The target is a PadR N-terminal domain-containing protein from the archaeon Halarchaeum, a member of a family of transcription regulators. The site is a pair of strands and the helices that flank them, a surface rich in charged side chains.

Target sequence: MTEPTDAGRGARTTLDESASDKLAHLTAFQRDLLHALDRCGPSKGLTVKRAVGEYYGEEVNHGRLYPNLDALADAGLIAKREVDGRTNEYELTERGRRALRARREWTASGGASA

The starting design is a minibinder of 84 residues: SEIEEFLKTFEKDGVDAELLKEFENLIEIKLHPEKFSKKIEEIISDIRDKLSSLGQVIIHVEDENGNYRSYIFDKYGNLKKEFQ

Folding the sequences together gives this model.
């Protein structure tokens, strides 16, 4: 891999495109969790579990759900806060909402006629 | 609220500060400076120092050119993550 063809190095055009890159490395399940939180608003883990389970038509395992919510929180895309000293509530951060908006625009802009 | 009154004090520095979330153990704020500068770093530090005892503090900064960064501070005031 000698000289990369650098034509696409869009560092100076960082506005919308950099926000969409935040989702590129996520698994499909992680992206579905983001969309579930976008639809549900602030939610406890059980609410998110139920929402995604309805989408998949099958139950979502506890052992799959929570590590993936934690990974999203570590990426700054959702916020996790303790409520009542016992449970956690999850919701999108502004960074996460911005990333989802950018991805929606990216997926909608497909097409040759532009 | 008391947090909103605190945030309004930055208007004299030319920085509009928007309170996005005021929840128990979580505060999320967006700052709108003209540009990233040492002044905005000072404001971020002031917010961290004032508010981190209340829980996690998330601060987003977007300037007039669309440059964007996010900062996540824990309840001890430590910077946990910084993102573009």
């Amino acid at each position: 891999m000698t000289e990369p063809t650098d034509a696409g190095r869009g560092a100076r055009t960082t506005l919308d495109e950099s926000a969409s890159d935040k989702l590129a490395h996520l698994t499909a399940f992680q992206r579905d969790l983001l969309h579930a939180l976008d639809r549900c608003g602030p939610s406890k883990g059980l609410t998110v579990k139920r929402a995604v389970g309805e989408y998949y038509g099958e139950e979502v395992n506890h052992g799959r759900l929570y590590p993936n919510l934690d990974a999203l929180a570590d990426a700054g895309l959702i916020a996790k806060r303790e409520v009542d000293g016992r449970t956690n509530e999850y919701e999108l951060t502004e960074r996460g909402r911005r990333a989802l908006r950018a991805r929606r625009e990216w997926t909608a802009s497909g097409g040759a006629s532009a | 609220s008391e947090i909103e009154e605190f945030l309004k004090t930055f208007e004299k520095d030319g920085v509009d500060a928007e309170l996005l979330k005021e929840f128990e153990n979580l505060i999320e704020i967006k700052l709108h400076p003209e540009k990233f500068s040492k002044k905005i770093e000072e404001i971020i530090s002031d917010i961290r120092d004032k508010l981190s005892s209340l829980g996690q503090v998330i601060i987003h900064v977007e300037d007039e050119n669309g440059n964007y960064r996010s900062y996540i501070f824990d309840k001890y005031g430590n910077l946990k993550k910084e993102f573009q």

All structures and binding effects described here are computed, and none is measured.

At the start, the binder's first two strands and the loop between them meet target Ala79, Arg81, Glu82 and Glu91 through Glu94. Its other three strands reach target Asp74 through Gly76, Lys80, Glu94, Arg95 and Arg98. Each step makes one or two swaps in the template, the best binder so far, and is judged against it.

The first step, K21L+Q84H, ranks far worse than the starting design. Binder Lys21, in the first strand, normally rests on target Glu91, forms a salt bridge with it and hydrogen-bonds to the backbone of target Leu92. Binder Gln84, at the chain's end, only grazes the target. Leucine cannot make that salt bridge, but the model finds no reliable pose for the variant, and the two swaps cannot be judged separately.

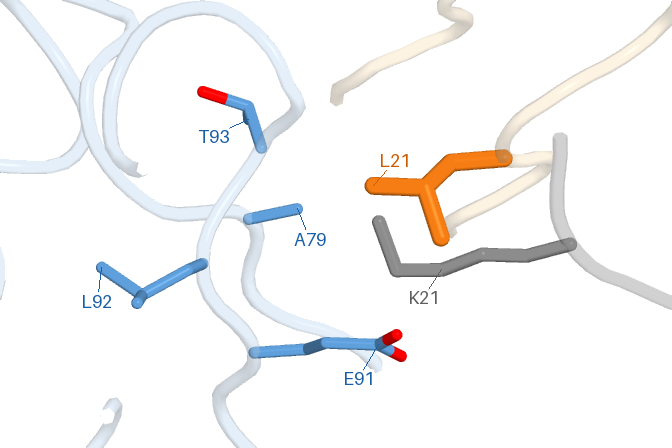
K21L near target Ala79, Glu91, Leu92 and Thr93, with the old side chain gray, the new one orange and target residues blue. In every panel, a dashed line is a polar contact in that particular model; some don't hold up in repeat predictions, and the text doesn't count them.

With K21S, predicted binding is far weaker. Serine only brushes target Glu91, and both the salt bridge and the bond to target Leu92 disappear. The binder shifts, and its Glu24 loses a backbone hydrogen bond to target Arg81. Serine is probably too short to do lysine's work here.

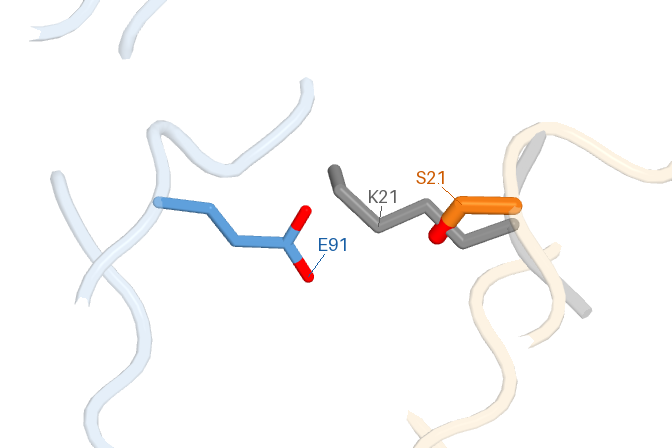
K21S beside target Glu91, with the old binder laid onto the new pose.

H60D ranks better and becomes the template. In the third strand, binder His60 lay against target Glu94 and Arg95, whereas aspartate touches only Glu94. The pose shifts, costing binder Asn25 its hydrogen bond to the backbone of target Glu82, and binder Tyr68 its contacts with target Glu94. These losses do not explain the gain. A negative charge may suit a patch that includes target Arg95 and Arg98, although Asp60 forms no salt bridge.

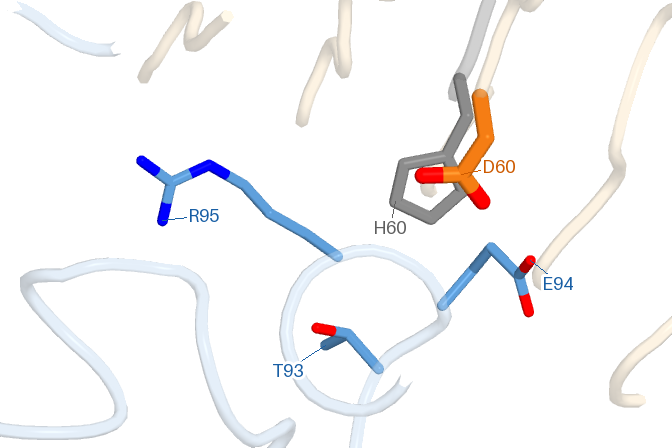
H60D with target Thr93, Glu94 and Arg95.

K21R+S70T scores far below the new template. Arginine keeps the salt bridge to target Glu91 and, like lysine, sits near the positive target Arg97, but it loses the hydrogen bond to the Leu92 backbone. Binder position 70, in the fourth strand, hardly reaches target Arg95 as either serine or threonine. The missing bond is a possible cause, though neither swap is isolated.

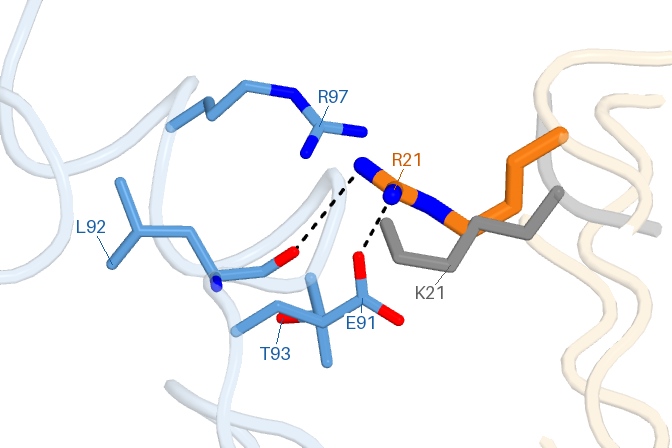
K21R with target Glu91, Leu92, Thr93 and Arg97.

K21L alone leaves predicted binding about the same, and the template keeps its lysine. Leucine gives up the contacts with target Glu91 and Leu92, escapes the like charge of target Arg97, and settles against target Thr93 in a different pose. The tie therefore compares two ways of docking, and does not show that leucine can replace lysine in the original one.

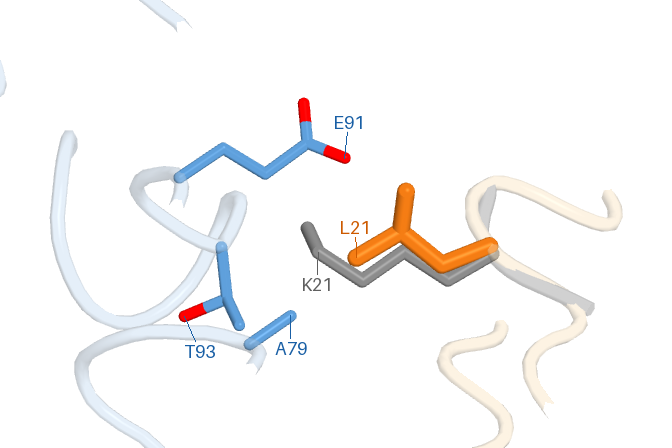
K21L near target Ala79, Glu91 and Thr93, with the old binder laid onto the new pose.

The E28V variant is far less likely to bind, by the model. Binder Glu28, in the second strand, lies against target Thr93 and hydrogen-bonds to the backbone of target Glu94. With valine, no dependable pose emerges. A carboxylate can accept a hydrogen bond from a backbone amide, while valine's side chain cannot, so this bond may help to fix the binder in place.

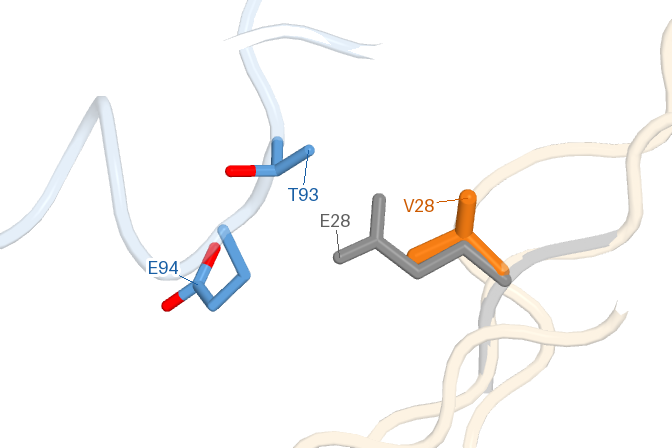
E28V near target Thr93 and Glu94, with the variant laid onto the earlier pose.

E62A+E82R is predicted to diminish binding. Alanine removes the salt bridge from binder Glu62, in the third strand, to target Arg98. Binder position 82 had no steady contact, but as arginine it pairs with target Glu17 and presses against the like-charged target Lys22. The pose shifts, and binder Lys30, Tyr68 and Lys81 lose contacts with target Glu94, Arg95 and Asp74, respectively. Either swap could be responsible, and the new salt bridge does not rescue the pair.

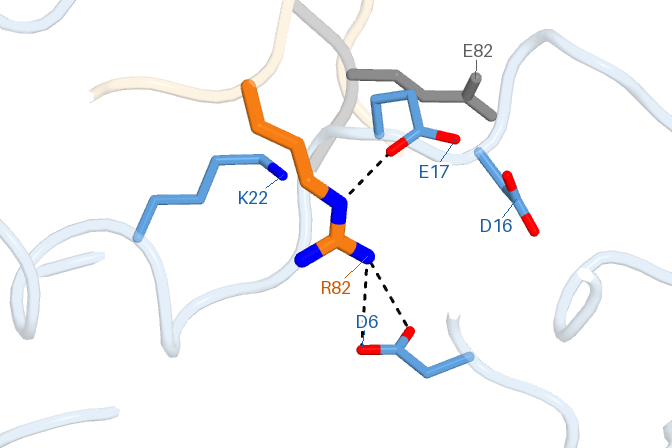
E82R with target Asp6, Asp16, Glu17 and Lys22, with the old binder laid onto the new pose.

F23L+E28K ranks far worse, and the model cannot place it with confidence. Leucine replaces the first-strand ring that rested on target Arg81, while lysine puts a hydrogen-bond donor where glutamate accepted a bond from target Glu94. Trouble at binder position 28 would fit the valine result, but F23L may also contribute.

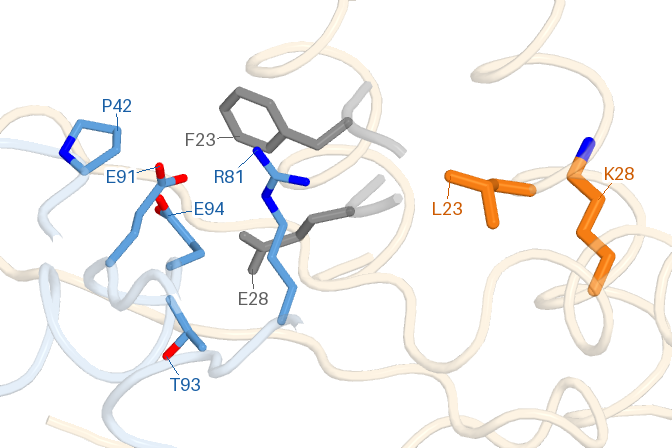
F23L+E28K near target Arg81, Glu91, Thr93 and Glu94, with the variant laid onto the earlier pose.

Predicted binding is also far weaker for E28D+S70T, again without a trustworthy pose. Aspartate keeps the charge of binder Glu28 but is one carbon shorter, so it may not reach the backbone of target Glu94. Binder Ser70 has little contact to lose, yet S70T is never tested alone and cannot be cleared.

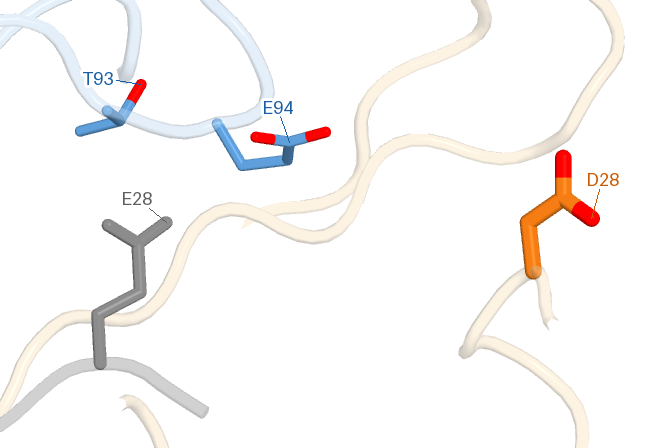
E28D near target Thr93 and Glu94, with the variant laid onto the earlier pose.

I58V scores below the template. Binder Ile58, in the third strand, only skims target Ala79 and Thr93, whereas valine lies against target Arg95 in a shifted pose. Binder Phe23 and Leu26 gain contacts with target Ala79 and Thr93, but binder Glu24 and Leu26 let go of target Arg81, and binder Lys30 stops packing against target Glu94. Binder Glu24 also approaches the like-charged target Glu82. Removing one methyl group seems enough to reseat the whole sheet.

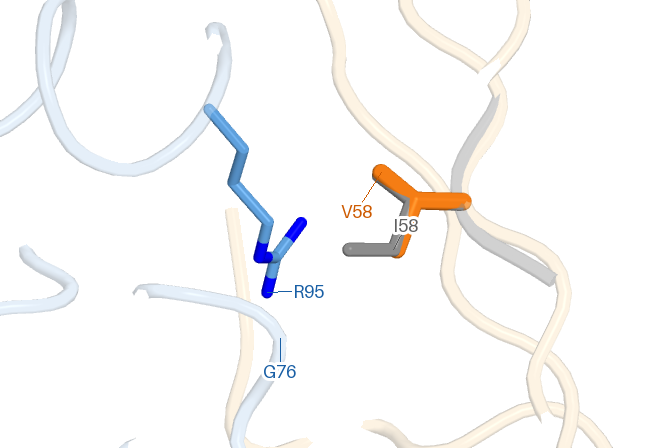
I58V with target Gly76 and Arg95, with the old binder laid onto the new pose.

K21W+K30R ranks far worse and yields no convincing pose. Tryptophan brings a bulky, neutral ring to the spot where binder Lys21 paired with target Glu91. Arginine keeps the charge of binder Lys30, which formed a salt bridge from the second strand to target Glu94, but changes its shape. Tryptophan is the more drastic change, though the blame cannot be assigned.

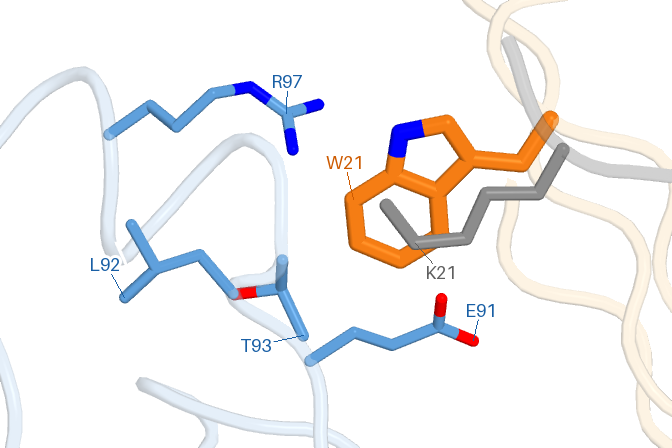
K21W with target Glu91, Leu92, Thr93 and Arg97.

F83Y ranks about level with the template and is not kept. Binder Phe83, in the fifth strand, nestles against target Ala75, Gly76 and Arg95. Tyrosine adds only a hydroxyl, yet the binder docks differently, with the ring just grazing target Asp21 and His25. The contacts do not explain why the two rank alike.

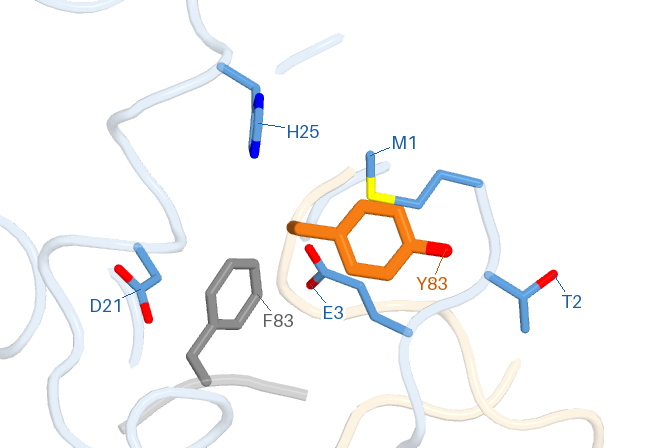
F83Y near target Met1, Thr2, Glu3, Asp21 and His25, with the old binder laid onto the new pose.

F23H+K81M is predicted to boost binding, and both swaps enter the template. Histidine keeps a flat ring against target Arg81 and adds a hydrogen bond to target Glu91, which phenylalanine cannot offer. Methionine, in the fifth strand, still leans on target Asp74 but gives up lysine's salt bridge and hydrogen bond to that residue. Binder Asn25 and Gln56 regain hydrogen bonds to the backbones of target Glu82 and Lys80, and binder Leu26 now touches target Glu91. The credit here belongs to the pair.

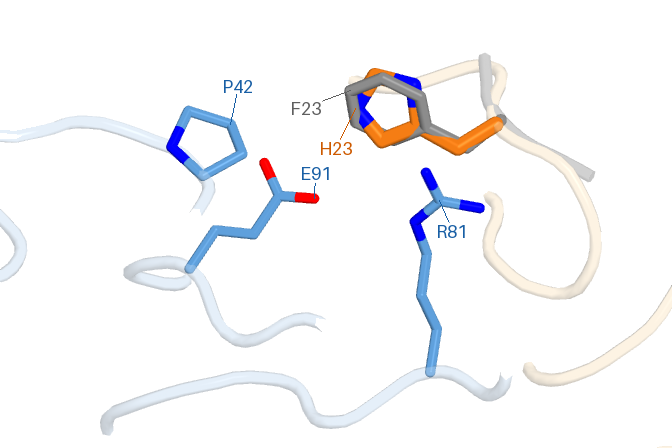
F23H with target Pro42, Arg81 and Glu91.

Tried on this template, F83Y makes predicted binding far weaker. The ring again leaves target Ala75, Gly76 and Arg95, this time for target Leu15. As the pose shifts, the newly gained contacts of binder Asn25 and Leu26 are lost. In both backgrounds the hydroxyl appears unwelcome at phenylalanine's spot, and the cost may be greater here because there is a better interface to disturb.

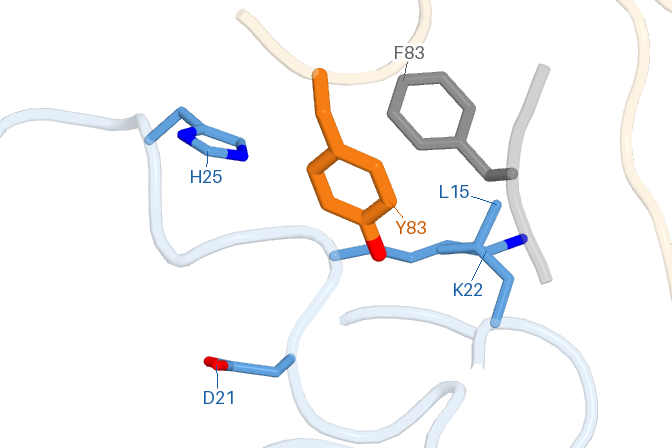
F83Y near target Leu15, Asp21, Lys22 and His25, with the old binder laid onto the new pose.

Q84E makes no appreciable difference to predicted binding, so glutamine stays. The binder's terminal residue hydrogen-bonds to target Arg95 through its own backbone in both versions. Such a bond does not need a particular side chain, which probably explains the tolerance.

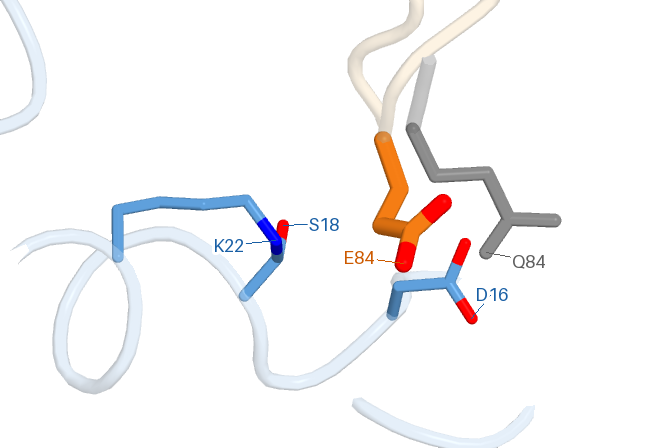
Q84E with target Asp16, Ser18 and Lys22.

M81K, which restores the original lysine, scores far below the template. Methionine lay against target Asp74, but lysine now finds no steady partner. The binder shifts, forming new contacts with target Ala79, Arg95 and Asp74 while its Glu24, Asn25 and Leu26 lose their hold on target Arg81 and Glu82. This step isolates Met81 as valuable when His23 is present. Since lysine did pair with target Asp74 alongside binder Phe23, the two positions may depend on each other.

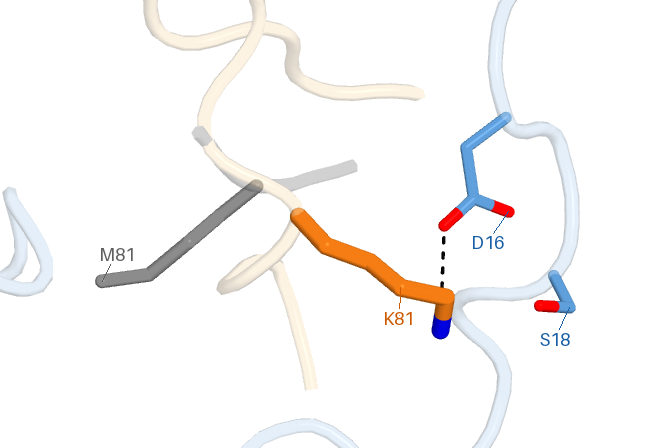
M81K with target Asp16 and Ser18, with the old binder laid onto the new pose.

E28I+E62K is far less likely to bind, by the model, and has no credible pose. Isoleucine's side chain cannot reproduce the bond from binder Glu28 to the backbone of target Glu94. Lysine at binder position 62 would face target Arg98 with a like charge instead of a salt bridge. Either change could be damaging.

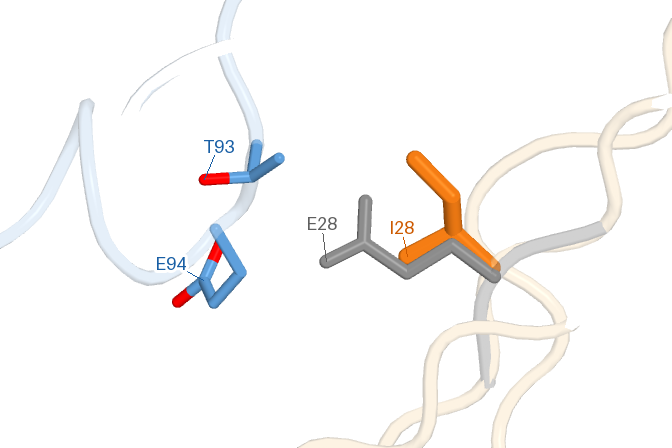
E28I near target Thr93 and Glu94, with the variant laid onto the earlier pose.

D60S ranks worse than the template. Serine touches target Glu94 just as aspartate does, and binder Lys30 merely trades one like-charged neighbor, target Arg98, for another, target Arg101. The contacts say little, but aspartate now outranks both histidine and serine, which suggests that its charge matters more than small size alone.

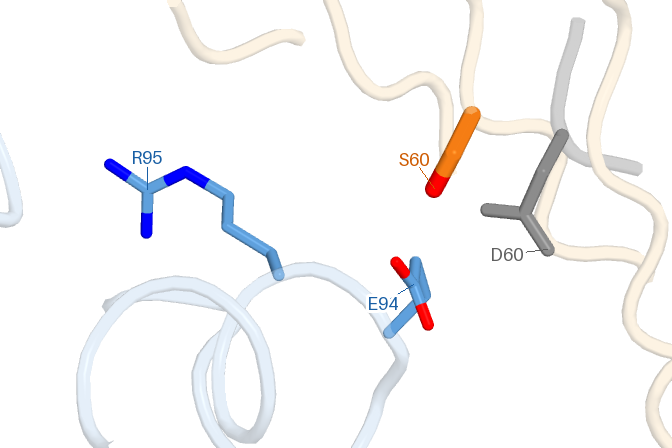
D60S with target Glu94 and Arg95.

The best design overall carries F23H+H60D+K81M. It ranks far better than the starting design, and its modelled interface is a confident one.

Final sequence: SEIEEFLKTFEKDGVDAELLKEHENLIEIKLHPEKFSKKIEEIISDIRDKLSSLGQVIIDVEDENGNYRSYIFDKYGNLKMEFQ

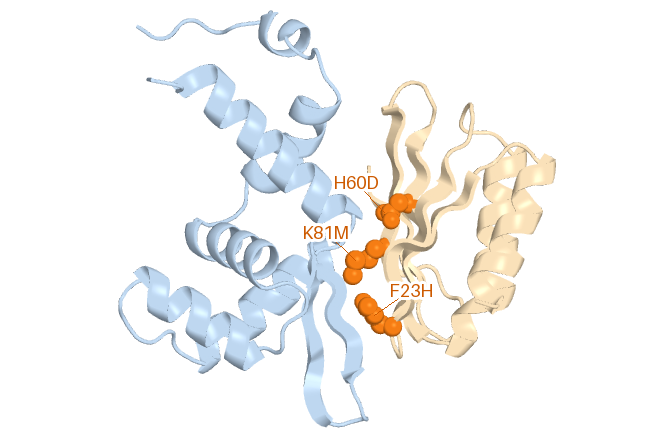
The whole final complex, with the target pale blue, the binder pale orange and side chains that differ from the start as orange spheres.

For this target, the predictions favor a sheet that combines hydrogen bonds to exposed backbone with well-placed charges. The clearest preference is glutamate at binder position 28, reaching the backbone of target Glu94, since every variant that replaces it lacks a reliable pose. Lysine at binder position 21 engages target Glu91 and Leu92, and its only equal, leucine, docks differently. The binder's loop residues Glu24 and Asn25 hold target Arg81 and Glu82. The model also prefers aspartate at binder position 60, and a polar ring, His23, paired with the neutral Met81 against target Asp74. Binder Phe83 suits the surface at target Ala75, Gly76 and Arg95, and Ile58 does better than valine. Binder Lys30 and Glu62 supply salt bridges to target Glu94 and Arg98, though neither is tested alone.

The predictions argue against shortening binder positions 21 or 58, replacing Glu28, removing the charge at 60, adding a hydroxyl at 83, or pairing Lys81 with His23. Even conservative swaps can move the whole binder, so each is best judged in the template that will carry it.